# Reshaping a nanobody interface, variant by variant

The target is a bacterial DNA polymerase beta-like N-terminal domain-containing protein, and the binder is a nanobody (VHH).

Target sequence: MKNSEIAKVFQDIADLLELKGENLFKIRAYQKAARSIEYLPVEVEQLLAENRLKEVPGVGEAITKKLTELLTTGHLDYYEKLKAEFPERKL

Starting nanobody: QVQLVESGGGLVQAGGSLRLSCAASGFTISGYLMAWYRQAPGKQRELVAAIPTDGETDYADFVKGRFTISRGNAKNTVYLQMNSLSVEDTAVYYCATWSMSDLAAGPKYWGQGTQVTVSS

Folding the sequences together gives this model.
Amino acid sequence: MKNSEIAKVFQDIADLLELKGENLFKIRAYQKAARSIEYLPVEVEQLLAENRLKEVPGVGEAITKKLTELLTTGHLDYYEKLKAEFPERKL
Amino acid sequence: QVQLVESGGGLVQAGGSLRLSCAASGFTISGYLMAWYRQAPGKQRELVAAIPTDGETDYADFVKGRFTISRGNAKNTVYLQMNSLSVEDTAVYYCATWSMSDLAAGPKYWGQGTQVTVSS
């Protein structure tokens, strides 16, 4: 999975949380992670393989778990459930 | 033994006011983001207000101008002043606590809630 594709997933999560009216501080956490991944000079999959995801600015424990799930399974349950709440919304 | 205990709920007429309290024990609230959520029957739990350790509060769009979240750090308590209540505000109100170090995780601890019922 390319960094731009991963970054889009986390930006989509931030956008869906905003539509849901979630806490602004949580929304900003996902926006920061998306931005950091987008501009990362190395592939996120490489950092995962090297156990170095904590080096990415804005990537704490919760987002590390989500990145690991997404990259090892090709699926992120949190993202799919969040999308299901807005089946006819544009992202 | 972290505990959040909400109080101050009850029955109130439309246009009335209530003040909710959330007393914390087992930790000091000064180090945490504190929030109020609510859940009406058949609906998902939704943000009402959030107050970070410092800086500006966040309010849901439906709340602007009617509710005020505040901290009483000396009493280890968070408050929600609710004014101009309407029937649509009827819900169980929950206090929640959030680690400032992992905001993406969401709330770590929840209170058991206090019922607010607004009659017309």

The site is largely helical and centres on target residues 20–30 and 60–63. Numbering is sequential along each chain and follows no antibody scheme. At the start, target Phe25 is surrounded by the binder's three loops: Leu33 from CDR1, Ala50, Pro52 and Asp58 from CDR2, and Leu103 from CDR3. The binder's framework meets target Glu22 and Asn23, while CDR3 also reaches target Lys26, Tyr30 and Glu61 to Ile63.

All structures and outcomes here are computed predictions, not experimental measurements. Each variant is built on and compared with the running best, initially the starting nanobody.

## 1. L33A and S101D

Combining L33A in CDR1 with S101D in CDR3 is predicted to impair binding severely. Binder Leu33 rests against target Phe25, whereas Ser101 has no consistent partner. The variant cannot be placed reliably on the target. Lost hydrophobic contact is a plausible cause, but the added charge may also contribute.

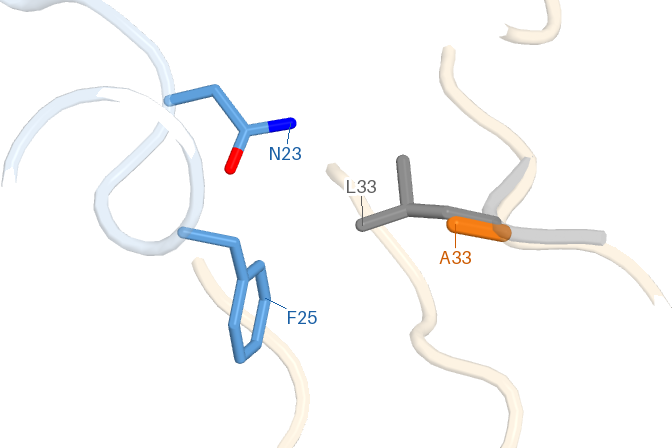
L33A is overlaid on the earlier pose near target Asn23 and Phe25, with the old side chain gray, the new one orange and target residues blue. In every panel, a dashed line is a polar contact in that particular model; the description keeps to bonds found in a majority of the models.

## 2. L33F and E56K

With L33F in CDR1 and E56K in CDR2, the modelled interface deteriorates sharply, and no dependable arrangement emerges. A rigid ring in place of leucine may crowd target Phe25. However, binder Glu56, which only grazes that residue, reverses its charge at the same time, so the effects cannot be separated.

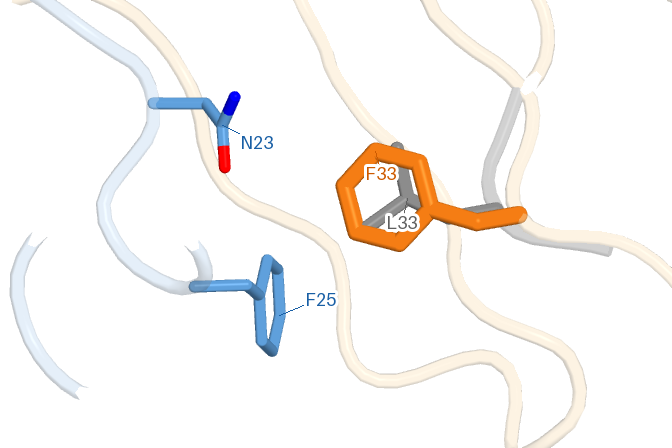
L33F is shown beside target Asn23 and Phe25.

## 3. P52A and L103M

P52A in CDR2 and L103M in CDR3 together leave predicted binding essentially unchanged. Both positions keep their contact with target Phe25. Binder Glu56 now also leans on that ring and forms a salt bridge with target Arg28. The extra contacts bring no net gain, and neither change is kept.

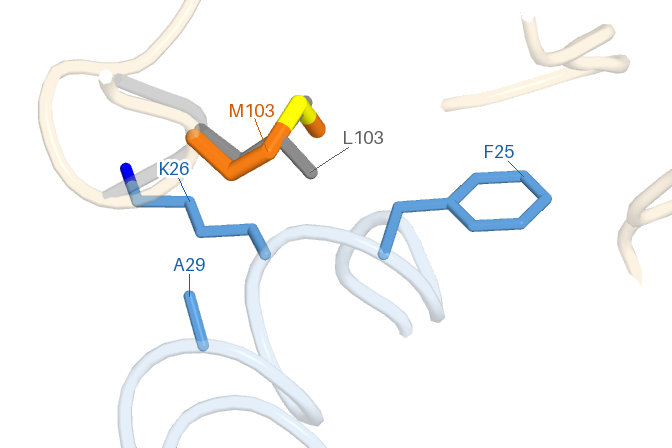
L103M appears with target Phe25, Lys26 and Ala29.

## 4. L103V

The L103V variant is predicted to bind far more weakly. Binder Leu103 lies against target Phe25, but with valine the nanobody's placement becomes uncertain. Valine is shorter and branches next to the backbone, so it may fall short of the ring or distort CDR3.

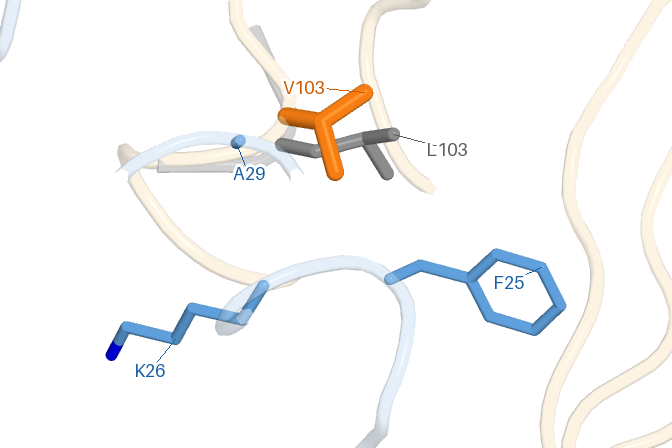
L103V is drawn near target Phe25, Lys26 and Ala29.

## 5. D58Q

D58Q, in CDR2, underperforms in silico. Binder Asp58 hydrogen-bonds to the backbone of target Leu24 and touches Leu24 and Phe25. The longer, neutral glutamine keeps that bond and adds another to the backbone of target Glu22, but its packing shifts from Phe25 to Asn23. Leaving the aromatic ring may cost more than the new bond returns.

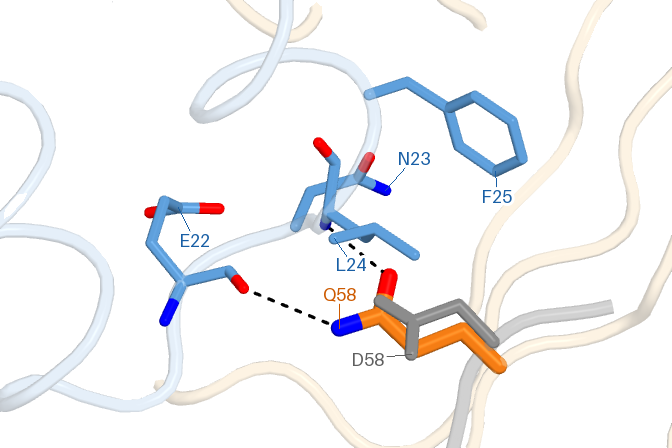
D58Q is shown with target Glu22, Asn23, Leu24 and Phe25.

## 6. W98L

W98L, in CDR3, is predicted to improve binding. Binder Trp98 presses against target Asn23 and Lys26, whereas leucine merely brushes Asn23. Reduced contact does not itself explain a gain, though tryptophan may be too bulky for this polar patch. The variant becomes the running best.

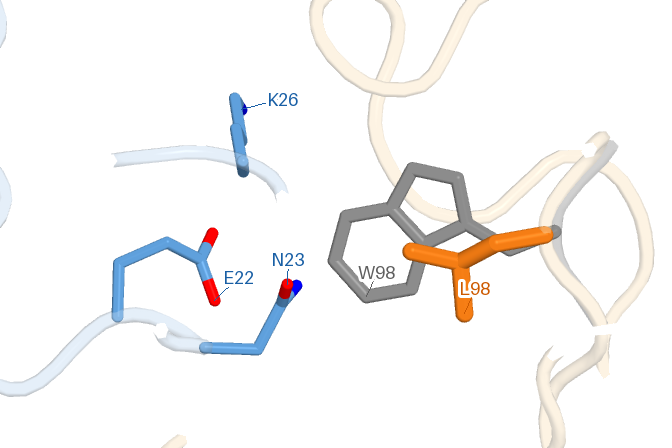
W98L appears beside target Glu22, Asn23 and Lys26.

## 7. A104E and G106W

The CDR3 changes A104E and G106W are predicted to impair binding greatly. Binder Ala104 nestles against target Tyr30 and Ile63, with its backbone hydrogen-bonded to Tyr30, while binder Gly106 skims target Lys26. The variant has no trustworthy docking geometry. A carboxylate on a hydrophobic surface could be responsible, as could a large ring replacing flexible glycine.

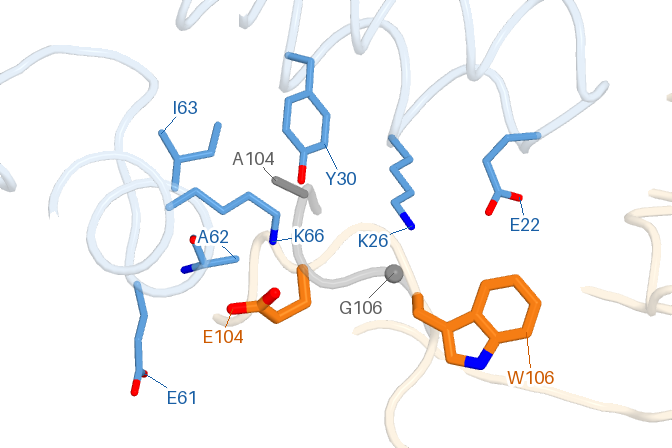
A104E and G106W are overlaid on the earlier pose among target Glu22, Lys26, Tyr30, Glu61, Ala62, Ile63 and Lys66.

## 8. D102F and A104K

Pairing D102F with A104K in CDR3 makes the modelled interface deteriorate badly, leaving the new contacts unresolved. Binder Asp102 sits near the like charge of target Glu61, but also hydrogen-bonds to the backbone of target Ala62. Phenylalanine would remove both the repulsion and any side-chain bond, while lysine may not fit against target Tyr30 and Ile63.

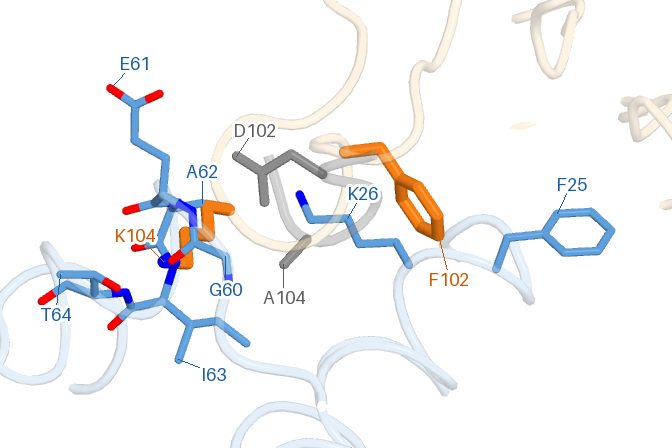
D102F and A104K are laid onto the earlier pose near target Phe25, Lys26 and Gly60 to Thr64.

## 9. P52A and G106E

The variant carrying P52A in CDR2 and G106E in CDR3 outperforms the running best in silico. Where glycine hardly reaches target Lys26, binder Glu106 forms a salt bridge with it. Binder Ala52 preserves proline's contact with target Phe25. Binder Asp58 leaves that ring, while Glu56 settles against it and pairs with target Arg28.

The Glu56 contacts also arise in variant 3, which suggests that they follow from P52A. That variant brings no gain, so the charge pair with Lys26 is an attractive explanation here, although G106E is not tested alone. Both changes are carried forward alongside W98L.

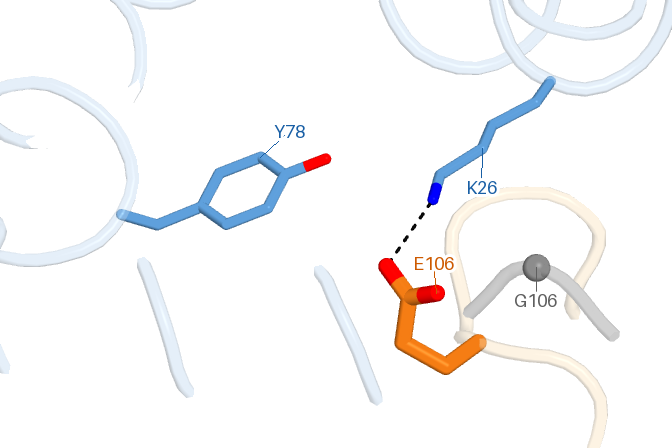
G106E is shown with target Lys26 and Tyr78.

## 10. L33I

L33I makes little difference to predicted binding. Isoleucine, aliphatic and the same size as leucine, still meets target Phe25. Binder Gln44 gains a hydrogen bond to target Lys20, as does binder Asp102 to the backbone of target Glu61. Meanwhile, binder Leu103 loses contact with Phe25, and Ala104 loses its bond to target Tyr30. These shifts may cancel out, and Leu33 stays.

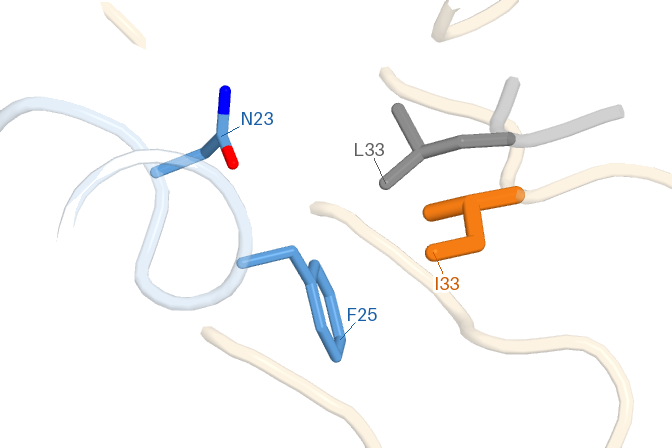
L33I is drawn next to target Asn23 and Phe25.

## 11. A50Y

With A50Y in CDR2, the nanobody is predicted to bind much more weakly. Tyrosine keeps alanine's contact with target Phe25 and also reaches Asn23. Binder Leu47 now touches target Glu22, and binder Glu106 hydrogen-bonds to target Tyr78. However, binder Glu56 loses its salt bridge to target Arg28, and binder Asp58 lets go of target Leu24. The large ring probably wedges CDR2 away from the surface.

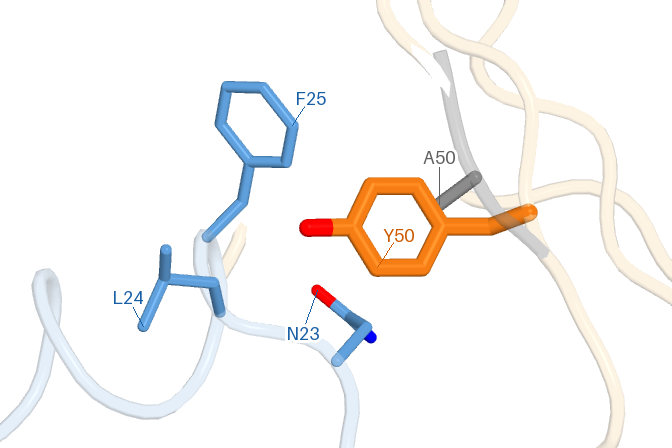
A50Y appears with target Asn23, Leu24 and Phe25.

## 12. A104R

A104R underperforms by a wide margin in silico. Alanine's methyl group sits against target Tyr30 and Ile63, while arginine yields no credible placement. Because this change comes alone, it implicates position 104 directly: a long, charged side chain seems ill suited to this compact hydrophobic spot.

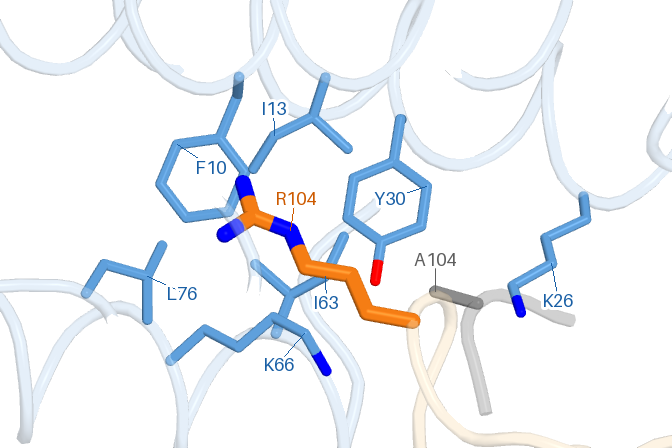
A104R is overlaid on the earlier pose among target Phe10, Ile13, Lys26, Tyr30, Ile63, Lys66 and Leu76.

## 13. A105I

The neighbouring CDR3 change, A105I, is predicted to impair binding heavily. Binder Ala105 has only glancing contact with target Lys26 and Ala62, yet isoleucine leaves the complex poorly defined. Such faint contacts do not explain the loss, although a bulky, branched residue might disturb the loop's shape.

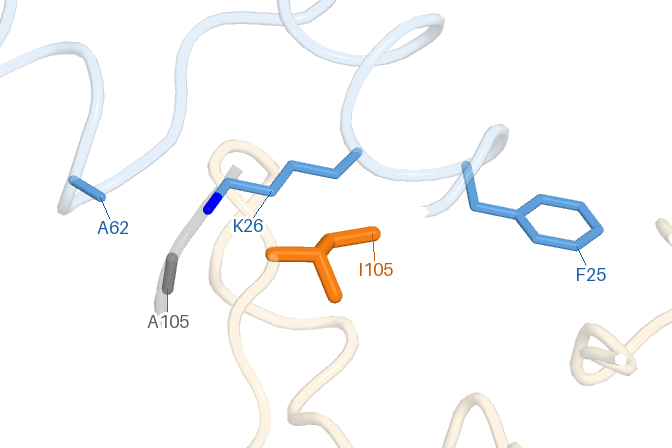
A105I is shown near target Phe25, Lys26 and Ala62.

## 14. L103F

The modelled interface deteriorates greatly with L103F. Like leucine, phenylalanine contacts target Phe25, while binder Asp102 exchanges its packing against target Glu61 for a hydrogen bond to that residue's backbone. This small rearrangement hardly accounts for the outcome. With valine also disfavored and methionine tolerated alongside P52A, the position may need a flexible side chain of roughly leucine's size.

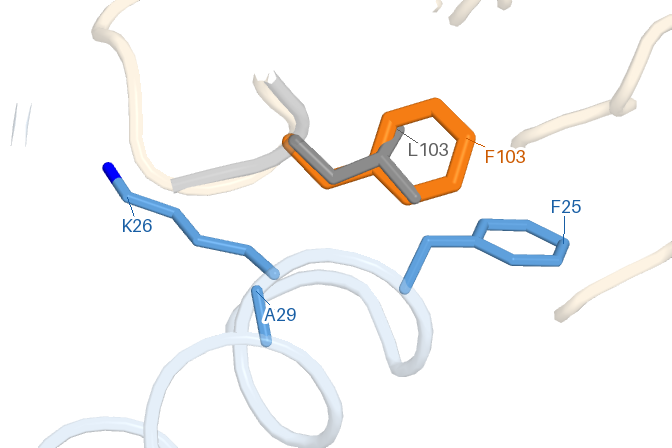
L103F is drawn with target Phe25, Lys26 and Ala29.

## 15. L33R

The L33R variant is predicted to bind far more weakly. Arginine still lies against target Phe25. Binder Asp102 draws away from the charge of target Glu61, losing its packing there and bonding to the backbone. Any relief from repulsion appears to be outweighed, perhaps by the cost of burying arginine's charge in the hydrophobic cluster around Phe25.

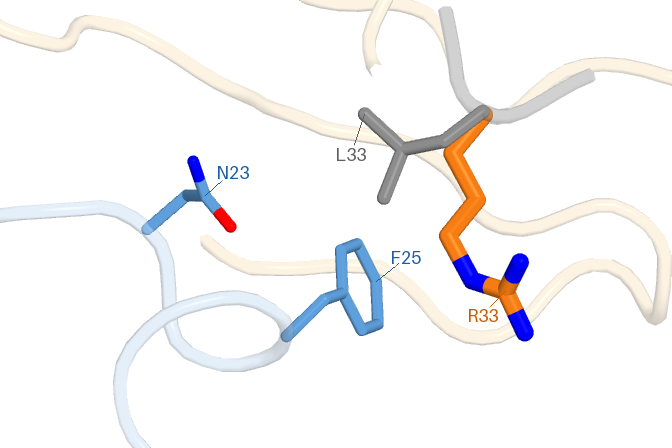
L33R appears beside target Asn23 and Phe25.

## 16. L98F

With L98F in CDR3, the nanobody is predicted to bind more tightly. In the running best, Leu98 has no persistent contact with the target, whereas phenylalanine lightly touches target Glu22, Asn23 and Lys26. It may fill space that leucine leaves empty without the full bulk of tryptophan, though such light contacts make this tentative. Phe98 joins Ala52 and Glu106 in the running best.

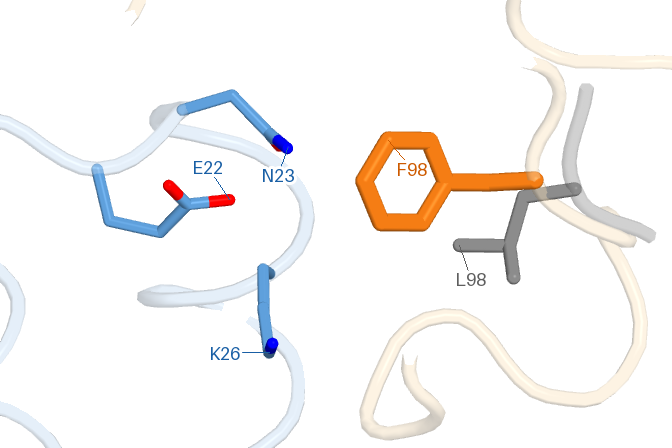
L98F is shown with target Glu22, Asn23 and Lys26.

## 17. E56V

E56V, in CDR2, performs on a par with the running best in silico. Valine maintains the contact with target Phe25 but cannot form glutamate's salt bridge to target Arg28. That bridge may therefore be worth little, or better hydrophobic packing may compensate. Glu56 is retained.

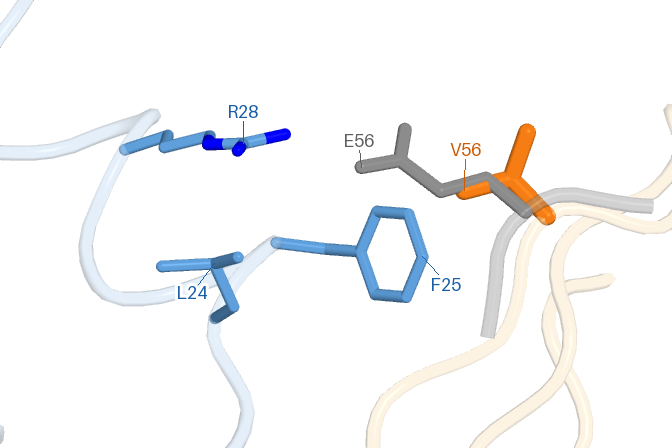
E56V is drawn near target Leu24, Phe25 and Arg28.

## 18. T57W and A104V

Together, T57W in CDR2 and A104V in CDR3 are predicted to impair binding severely. Binder residue 57 only grazes target Phe25, before and after. Val104 adds target Ala29 and Ala62 to alanine's partners, Tyr30 and Ile63, but loses the backbone hydrogen bond to Tyr30. Binder Asp102 also stops packing against target Glu61. Even valine may displace the loop, although T57W could share the responsibility.

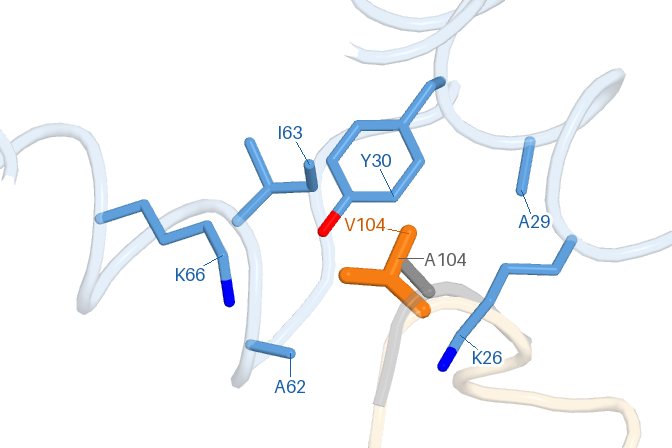
A104V appears among target Lys26, Ala29, Tyr30, Ala62, Ile63 and Lys66.

## 19. A104W

A104W underperforms drastically in silico. Tryptophan spreads over target Ala29, Tyr30, Gly58 and Ile63, yet the backbone hydrogen bond to Tyr30 disappears, as does binder Asp102's packing against target Glu61. These losses match those of the valine variant, suggesting that extra bulk here keeps CDR3 from seating closely. Ala104 stays.

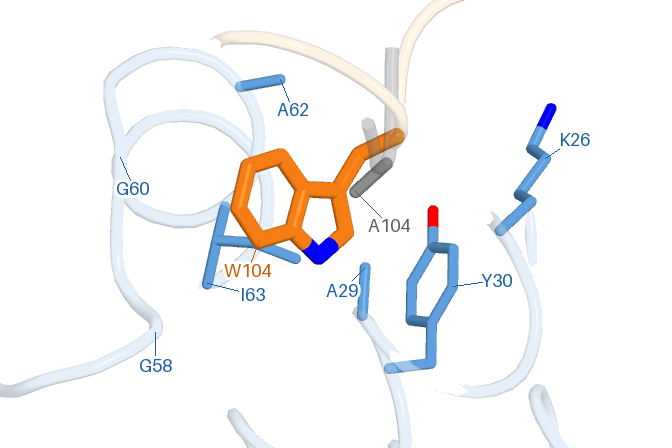
A104W is shown with target Lys26, Ala29, Tyr30, Gly58, Gly60, Ala62 and Ile63.

## The resulting design

The overall best is variant 16, which differs from the start by P52A, W98F and G106E. It is predicted to bind much more tightly than the starting nanobody, and its interface is modelled with confidence.

Final nanobody: QVQLVESGGGLVQAGGSLRLSCAASGFTISGYLMAWYRQAPGKQRELVAAIATDGETDYADFVKGRFTISRGNAKNTVYLQMNSLSVEDTAVYYCATFSMSDLAAEPKYWGQGTQVTVSS

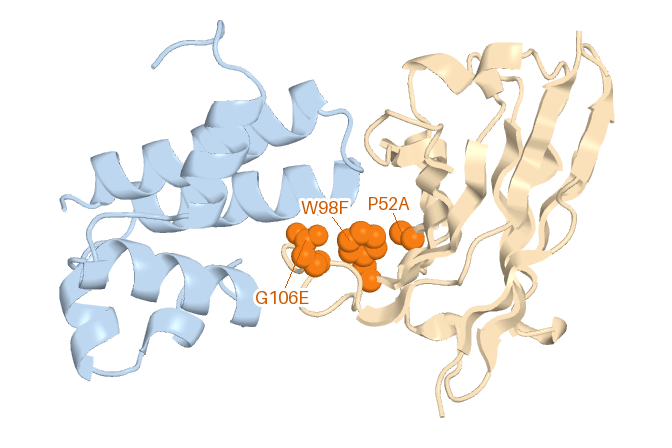
The whole final complex shows the target in pale blue and the binder in pale orange, with the side chains changed by P52A, W98F and G106E as orange spheres.

## What this target wants from a binder

The predictions favor a close-fitting, mostly hydrophobic cradle around target Phe25. On the binder, that means leucine or isoleucine at 33, small alanine at 50, and a compact residue such as alanine at 52. Leucine is also favored over valine or phenylalanine at 103, even though it is not among the final model's steady contacts.

Against target Tyr30 and Ile63, the models favor alanine at binder position 104, which allows the backbone to hydrogen-bond to Tyr30. Every variant with a larger residue there fares far worse.

Polar contacts complete the modelled interface: binder Tyr37 bonds to target Glu22 and Asn23, and binder Asp58 and Asp102 bond to the target backbone. Glutamate at 106, opposite target Lys26, is favored in combination with Ala52, while the salt bridge from 56 appears dispensable. At 98, phenylalanine is preferred to leucine, and leucine to tryptophan.

The predictions argue against extra bulk at binder positions 50, 104 and 105, against arginine at 33 or 104, and against glutamine at 58. On this surface, a side chain that touches more of the target often does so at the expense of contacts already in place.